The target was a bacterial DinB family protein.

Target sequence: MHNGQSLVFDNIETLEQGINLMEQIDDALYANNDHRYFRSGTGKHMRHILDHYLSFLNARNGRINYDTRRRDRRLERERVYAIAAAREIIGRLRKFGDEQQNIDAAVQVNSNRGDQRGEGAAWSASTRQRELQFLLSHTVHHYALIALTLRIQGVEPPESFGVAPSTLRFETAQTSG

Starting minibinder: SREEKIKKAADELFEAFKKEAKKRGKSTDKLDKRIYDELYNIAENYSGDEDVVEFIKYLFEIR

Computed backbone of the complex, before any changes:
Amino acid sequence: MHNGQSLVFDNIETLEQGINLMEQIDDALYANNDHRYFRSGTGKHMRHILDHYLSFLNARNGRINYDTRRRDRRLERERVYAIAAAREIIGRLRKFGDEQQNIDAAVQVNSNRGDQRGEGAAWSASTRQRELQFLLSHTVHHYALIALTLRIQGVEPPESFGVAPSTLRFETAQTSG
Amino acid sequence: SREEKIKKAADELFEAFKKEAKKRGKSTDKLDKRIYDELYNIAENYSGDEDVVEFIKYLFEIR
């Protein structure tokens, strides 16, 4: 039994956590990727996340290529631009869910180094469902890294930031009795 | 025990962090103690995820 609408909603909910974070920090903090030990911060992690969702949504002929993402540096530098992009991605995910796309449909995925110096793409078999599960886990993991970098800088992320949707539902069920 | 598994995972994450920092010429002798505490929090929340140690690399480089 497949619940493709629930999985799409979980991805949307997780992206909404990212929008909520971006709305609560300032532009300088969003764009800061140069720390004592780190070369990443909120902006780079969010661009990486959003690029993966765009690759999934822009797939053609059943092929998802995470390696050929557009390099729009505004996503990592401009907080308001990234919020708008995340909202657009959410809208496209809602449309994907409303059109009742076959989540079990087979796809081919390229997430390797790509064609660096004559190397060809390495395509692996997957399904839309497996890729949405990957995107969800991938995003939650990057949120954990964002939270780490913020806390080292003395900034506490919003409550429930980086908590997987299944965990939030379990906690809500515990408190609703 | 669950606590022993979490500590083992946190130690693995911390060693991975130090390894990546050393590769980039950063001293690890007086690391901010909050770094270990945050890696322990990550291990506690994701101790069953085989990929989480590899995610440490993203702290240092995202292409």
């Amino acid at each position: 039994m497949h619940n493709g609408q629930s999985l799409v909603f979980d991805n949307i909910e997780t992206l909404e956590q990212g929008i909520n974070l971006m709305e609560q920090i300032d532009d300088a903090l969003y764009a800061n990727n140069d720390h004592r030990y780190f070369r990443s911060g909120t902006g780079k992690h969010m661009r990486h996340i959003l690029d993966h969702y765009l690759s999934f949504l822009n797939a053609r002929n059943g092929r998802i290529n995470y390696d050929t993402r557009r390099r729009d540096r505004r996503l990592e530098r401009e907080r308001v631009y990234a919020i708008a992009a995340a909202r657009e991605i959410i809208g496209r995910l809602r449309k994907f869910g409303d059109e009742q796309q076959n989540i079990d449909a087979a796809v081919q995925v390229n997430s390797n180094r790509g064609d660096q110096r004559g190397e060809g793409a390495a395509w692996s078999a997957s399904t839309r469902q497996r890729e949405l599960q990957f995107l969800l886990s991938h995003t939650v993991h990057h949120y954990a890294l964002i939270a780490l970098t913020l806390r080292i800088q003395g900034v506490e992320p919003p409550e429930s930031f980086g908590v997987a949707p299944s965990t939030l539902r379990f906690e809500t069920a515990q408190t609703s009795g | 025990s669950r606590e022993e598994k979490i500590k083992k995972a946190a130690d693995e994450l911390f060693e991975a962090f130090k390894k990546e920092a050393k590769k980039r010429g950063k001293s690890t002798d007086k690391l901010d103690k909050r770094i270990y505490d945050e890696l322990y929090n990550i291990a506690e929340n994701y101790s069953g995820d085989e990929d989480v140690v590899e995610f440490i690399k993203y702290l240092f480089e995202i292409r």

Every structure and binding outcome here was computed, and none was measured.

The first step, p.Arg63Asp, was predicted to make the binder far less potent than the starting design, the initial reference. The binder's C-terminal Arg63 had made a backbone hydrogen bond to target Arg69. Asp63 kept no stable contact, and the binder adopted a different pose. A backbone bond alone did not explain why the side chain mattered so much.

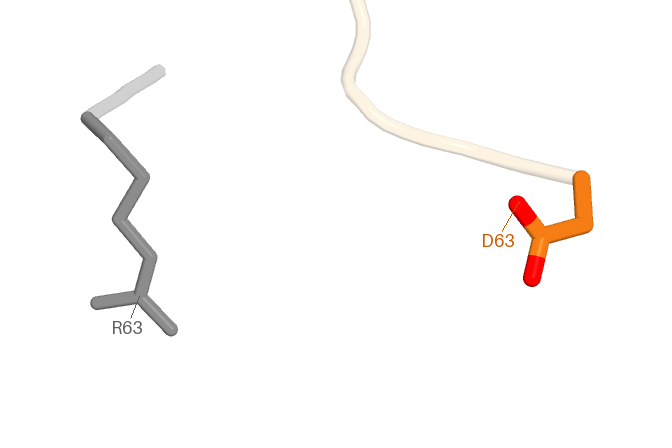
p.Arg63Asp with the old binder overlaid on the new pose, in close-up colours of gray for the old side chain, orange for the new and blue for target residues, none of which is near enough to be drawn here. Dashes in these pictures mark polar contacts in a single prediction; some don't hold up in repeat predictions, and the text doesn't count them.

Within the binder, p.Arg63Ile greatly decreased predicted affinity. The variant could not be placed reliably on the target, leaving no counterpart to the bond with target Arg69. Both an acidic and a hydrophobic replacement had now fared poorly, suggesting that arginine's length or positive charge mattered.

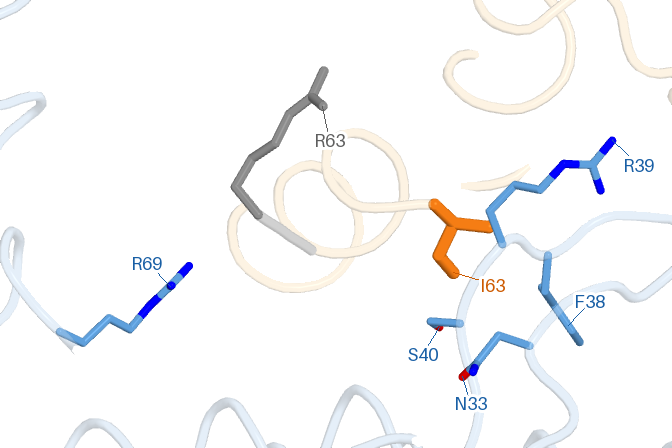
p.Arg63Ile overlaid on the earlier pose, with target Phe38, Arg39, Ser40 and Arg69.

Modelled binding with p.Leu39Phe improved. In the binder's second helix, Leu39 had rested against target Leu148, and Phe39 kept the same partner. The larger aromatic side chain may have covered this hydrophobic spot more fully. This variant became the reference.

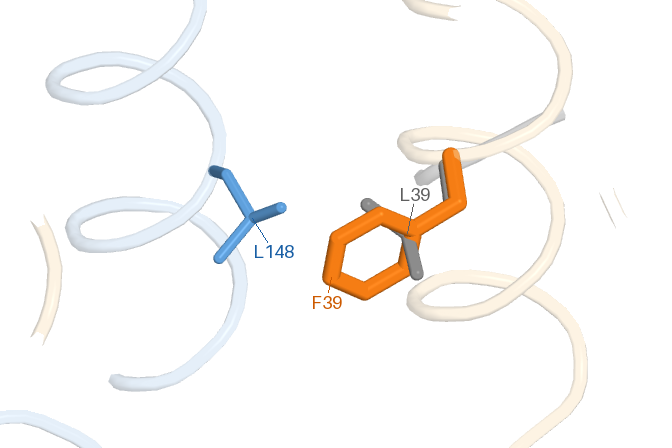
p.Leu39Phe beside target Leu148.

Following p.Tyr58Val, the target was expected to be bound much worse than by the reference. Tyr58, in the binder's third helix, had leaned on target His142 and made a backbone hydrogen bond to target Ser40. No dependable pose emerged with valine, which is much shorter, has no ring or hydroxyl, and is less suited to a helix.

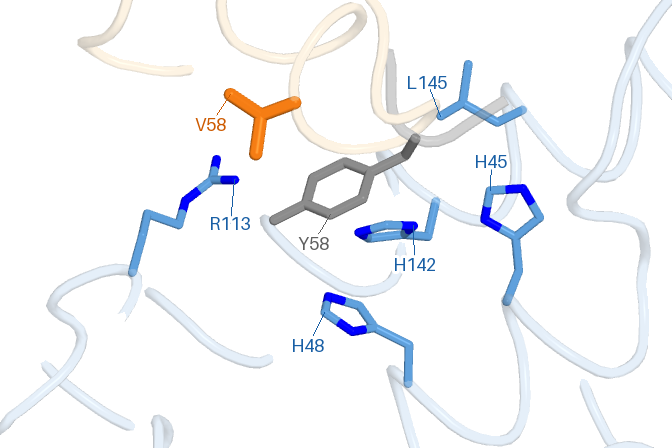
p.Tyr58Val overlaid on the earlier pose, with target His45, His48, His142 and Leu145.

Put simply, p.Leu59Lys made the binder stick far less tightly in the prediction. Leu59, also in the third helix, had nestled against target Phe38 and Leu145 while its backbone bonded to the backbone of target Arg39 and Ser40. The lysine variant found no convincing placement, plausibly because a charge was costly to bury among those hydrophobic side chains.

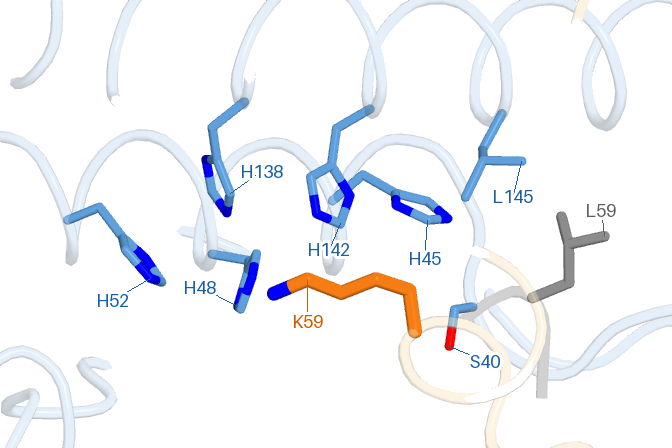
p.Leu59Lys overlaid on the earlier pose, with target Ser40, His45, His142 and Leu145.

For the p.Leu59His variant, predicted binding deteriorated sharply. His59 touched target Leu145 and His142, but gave up target Phe38 and the backbone bonds. The pose shifted: binder Glu61 met target Arg39, while binder Tyr58 lost its hold on target Ser40 and His142. A flat, polar ring seemed a poor substitute for leucine here.

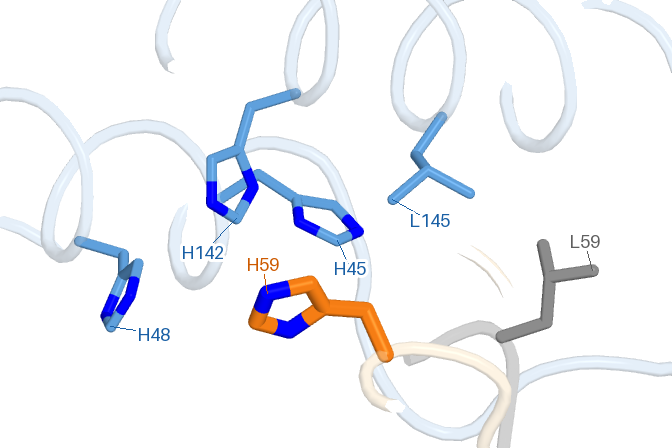
p.Leu59His with the old binder overlaid on the new pose, showing target His45, His48, His142 and Leu145.

The mutation p.Phe55Ile was predicted to leave the binder much less potent than the reference. Phe55, in the third helix, had lain against target His141 and His142, and with isoleucine the binder's position became uncertain. Hydrophobicity alone was apparently insufficient, perhaps because a broad aromatic face fits histidine rings better than a branched chain does.

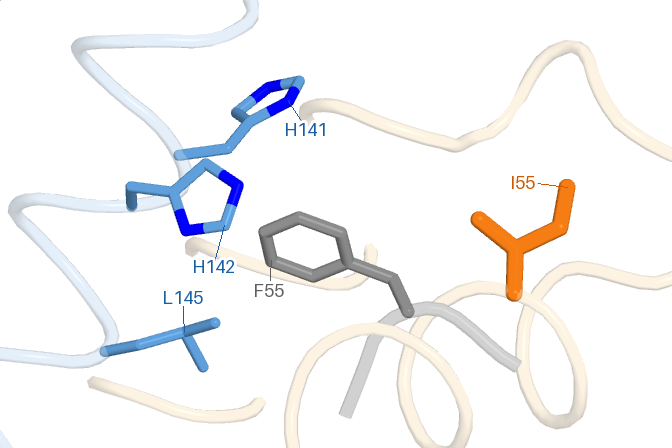
p.Phe55Ile among target His141, His142 and Leu145.

The p.Leu59Val change greatly lowered computed affinity. No reliable pose remained to preserve leucine's contacts with target Phe38 and Leu145 or its backbone bonds. Valine is hydrophobic but shorter, and branches closer to the backbone. Together with lysine and histidine, it suggested that this site needed leucine's reach and shape as well as its nonpolar character.

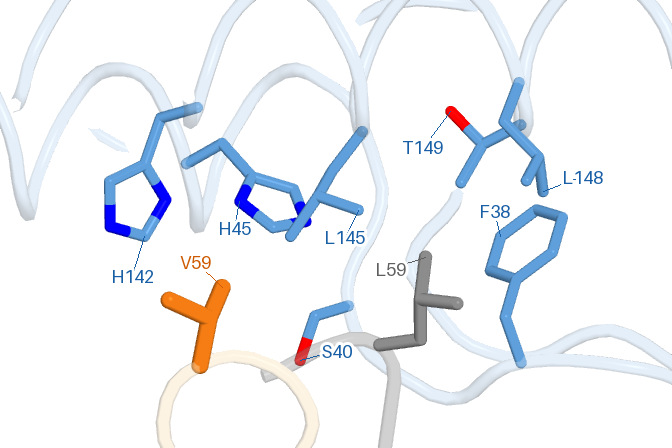
p.Leu59Val overlaid on the earlier pose, with target Phe38, Ser40, Leu145 and Leu148.

Predicted binding with p.Glu61Lys worsened greatly. Glu61, in the binder's C-terminal tail, had made a backbone hydrogen bond to target Ser40, and the lysine variant could not be positioned with confidence. Reversing the charge near target Arg39 and Lys44 may have been unfavourable, though the backbone contact did not itself account for the loss.

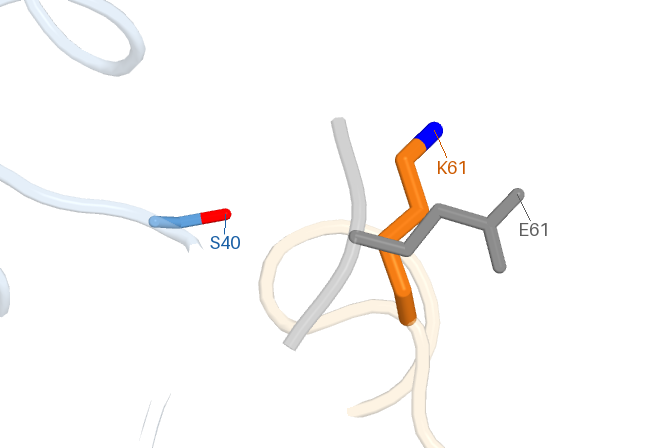
p.Glu61Lys beside target Ser40.

After p.Phe60Tyr, the target was predicted to be bound far more weakly. Phe60, at the end of the binder's third helix, had only grazed target Tyr37, Arg39 and Ser40, yet adding a hydroxyl left no trustworthy pose. Such light contacts did not explain the result. The ring may have needed nonpolar surroundings, possibly within the binder itself.

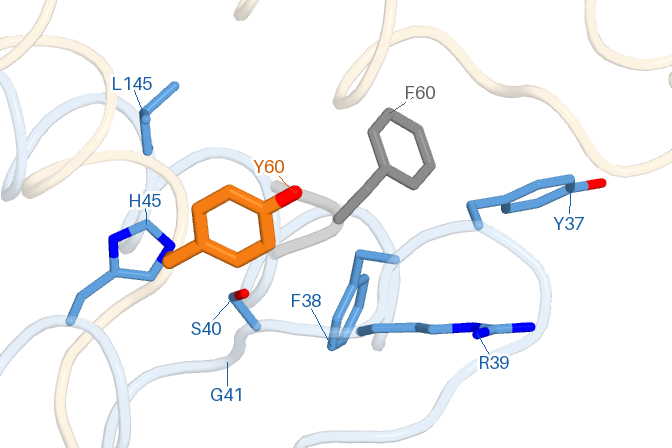
p.Phe60Tyr overlaid on the earlier pose, with target Tyr37, Phe38, Arg39 and Ser40.

In the model, p.Val52Met made the binder stick more tightly. Val52, early in the third helix, had made no lasting contact with the target, whereas Met52 reached target His141. The longer, flexible side chain probably added packing against a histidine already engaged by binder Phe55. The reference now carried p.Leu39Phe + p.Val52Met.

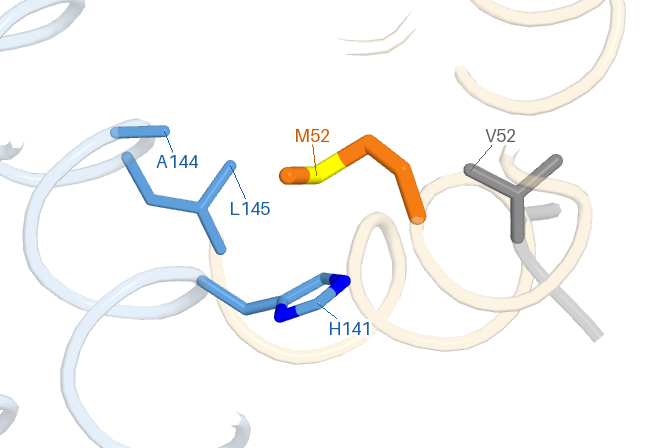
p.Val52Met near target His141, Ala144 and Leu145.

For p.Tyr58Phe, computed binding fell steeply. The ring that had met target His142 was retained, but the variant still lacked a credible pose. Since valine had also fared poorly, the hydroxyl missing from both seemed important. The contacts did not show why, because the hydrogen bond to target Ser40 had come from the binder's backbone.

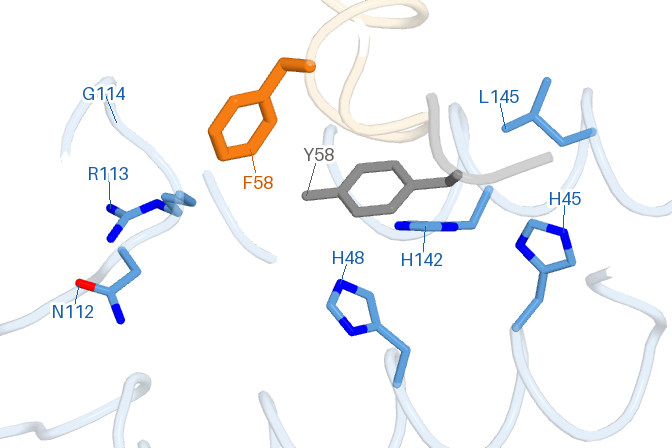
p.Tyr58Phe overlaid on the earlier pose, with target His45, His48, Arg113 and His142.

The mutation p.Ile62Thr rendered the binder far less potent in the prediction. Ile62, in the tail, had been tucked against target Ser40, Lys44, His45 and His48, and the threonine variant had no well-defined placement. Even polar residues offer packing surfaces through their rings and carbon chains, which the smaller, more polar threonine probably covered less well.

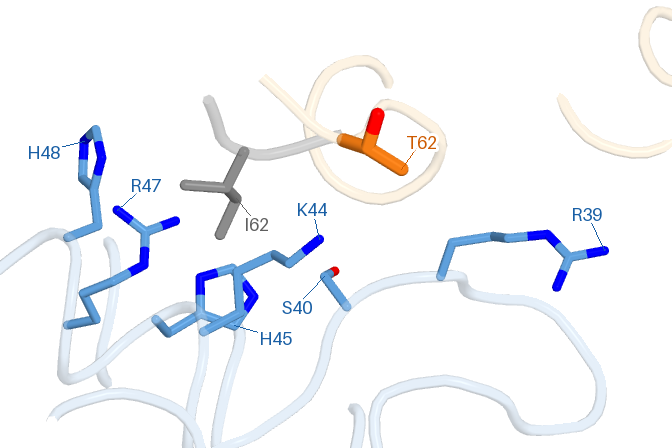
p.Ile62Thr among target Ser40, Lys44, His45 and His48.

The p.Lys26Tyr change decreased predicted affinity. Lys26, in a binder loop, had sat near the similarly charged target Arg39. Tyr26 removed that pairing and touched target Tyr37, while binder Leu59 gained a backbone bond to target Ser40 and binder Phe60 met target Phe38. These apparently helpful changes did not explain the decline.

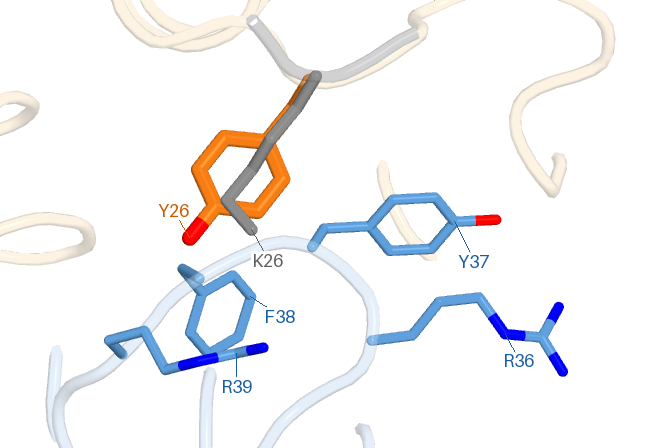
p.Lys26Tyr beside target Arg36, Tyr37, Phe38 and Arg39.

Modelled binding with p.Asp51Ala held about level. Near the start of the binder's third helix, both Asp51 and Ala51 only brushed target His141, so the acidic group appeared to contribute little. The mutation was not carried forward.

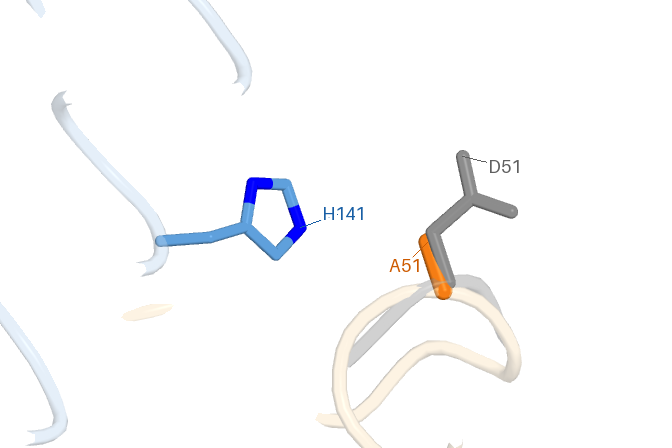
p.Asp51Ala beside target His141.

Following p.Arg63Asp, this time on the doubly mutated reference, the target was expected to be bound far worse. Arg63 had made backbone hydrogen bonds to target Arg47 and Arg69. Asp63 formed a salt bridge with target Lys44 and backbone bonds to target Arg47 and His48, but the pose shifted. Binder Ile56 and Leu59 met target His141, and binder Lys26 moved from target Arg39 to Arg36. Meanwhile, binder Met52 lost target His141 and binder Ile42 lost target Leu148. As in the earlier steps here, removing arginine seemed to unsettle the whole arrangement, which a new salt bridge did not make up for.

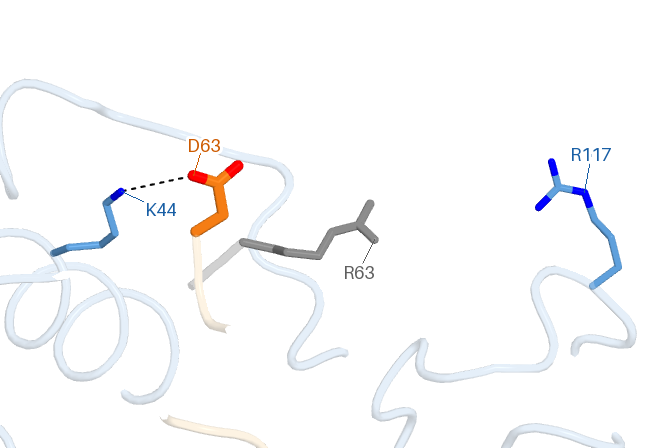
p.Arg63Asp with target Lys44 and Arg117.

Put simply, p.Glu38Gln was predicted to loosen the binder's grip greatly. Glu38, in the second helix, had formed a salt bridge with target Arg151 and lain against target Leu148, Arg151 and Ile152. Gln38 kept the Leu148 contact and a hydrogen bond to Arg151. Binder Ile42 also lost target Leu148, and binder Lys26 left target Arg39. As glutamine is nearly the same size, the missing negative charge was the likely cause.

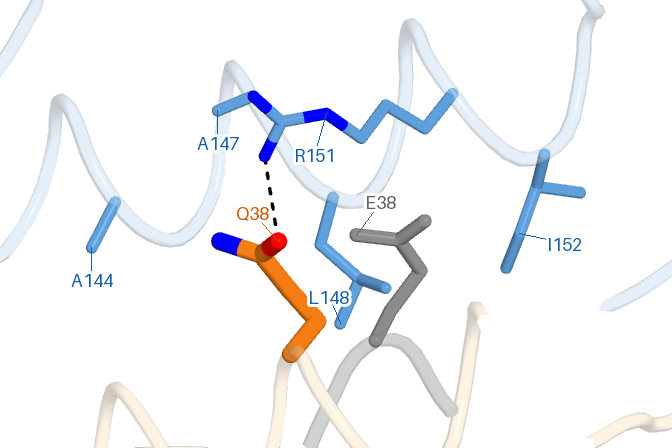
p.Glu38Gln with target Leu148, Arg151 and Ile152.

For the p.Leu31Met variant, predicted binding persisted roughly unchanged. Both side chains rested on target Tyr37 from the loop before the binder's second helix, and binder Met52 gained a contact with target Ala144. Either nonpolar residue seemed adequate here, and the reference kept leucine.

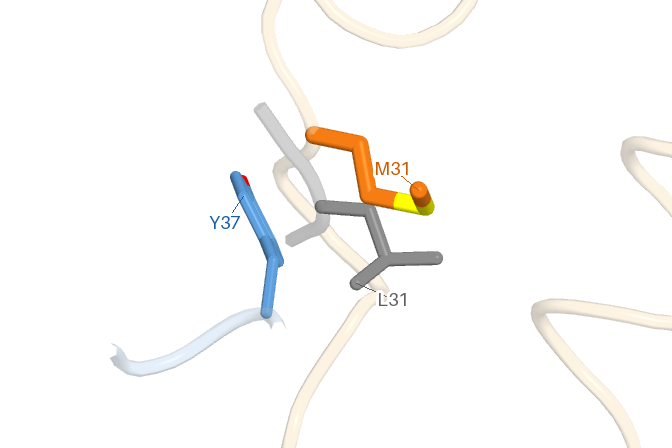
p.Leu31Met beside target Tyr37.

The mutation p.Phe60Lys was predicted to render the binder much less potent. In place of phenylalanine's light contacts with target Tyr37, Arg39 and Ser40, lysine gave no reliable pose. Like tyrosine, it brought a polar group to this position, consistent with a need for a fully nonpolar side chain, although the contacts left the cause unclear.

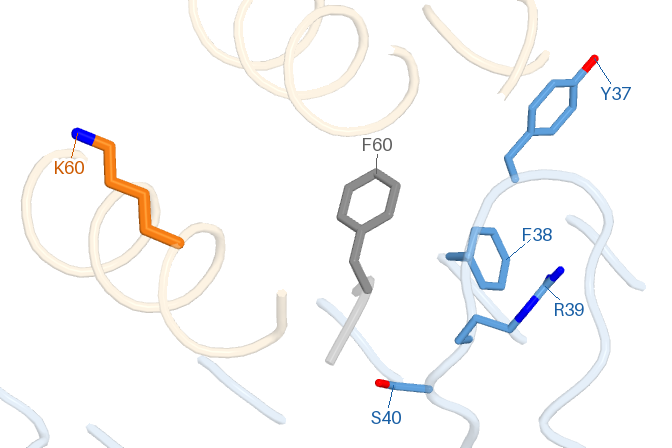
p.Phe60Lys overlaid on the earlier pose, with target Tyr37, Phe38, Arg39 and Ser40.

The best design overall was p.Leu39Phe + p.Val52Met, which had a confidently modelled interface and was predicted to bind far better than the starting design.

Final sequence: SREEKIKKAADELFEAFKKEAKKRGKSTDKLDKRIYDEFYNIAENYSGDEDMVEFIKYLFEIR

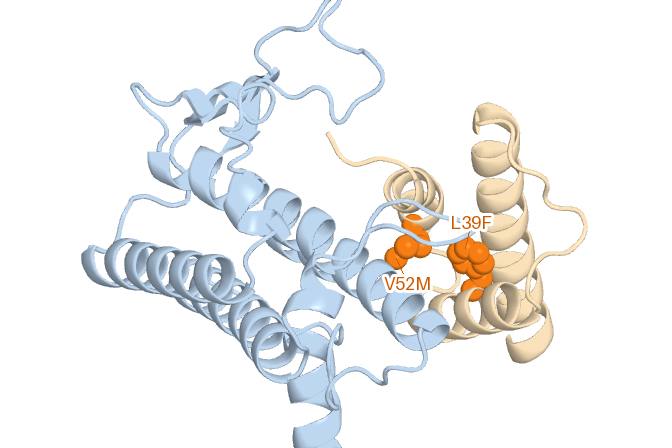
The whole final complex, with the target in pale blue, the binder in pale orange and the side chains that differ from the start as orange spheres.

The predictions favoured a binder that covered the target helix running from His138 to Ile152 and also held the loop from Tyr37 to Ser40. Along the helix, they favoured larger nonpolar side chains where there was room: binder Phe39 against target Leu148, and binder Met52 against target His141. They also favoured an aromatic ring at binder position 55 for target His141 and His142, and a negative charge at binder position 38 for target Arg151. Binder Ile35, Ile42, Tyr46 and Asp49 added contacts along this helix but were not varied.

The binder's C-terminal stretch tolerated none of the replacements tried. There the predictions favoured Tyr58 with its hydroxyl, Leu59 against target Phe38 and Leu145, and Ile62 against target Lys44, His45 and His48. They also favoured keeping binder Phe60, Glu61, Arg63 and the more distant Lys26, for reasons the contacts did not settle, while binder positions 31 and 51 accepted the substitutions tested. They argued against shrinking the packed side chains or making them polar, neutralising binder Glu38, and adding a salt bridge at the expense of the existing pose.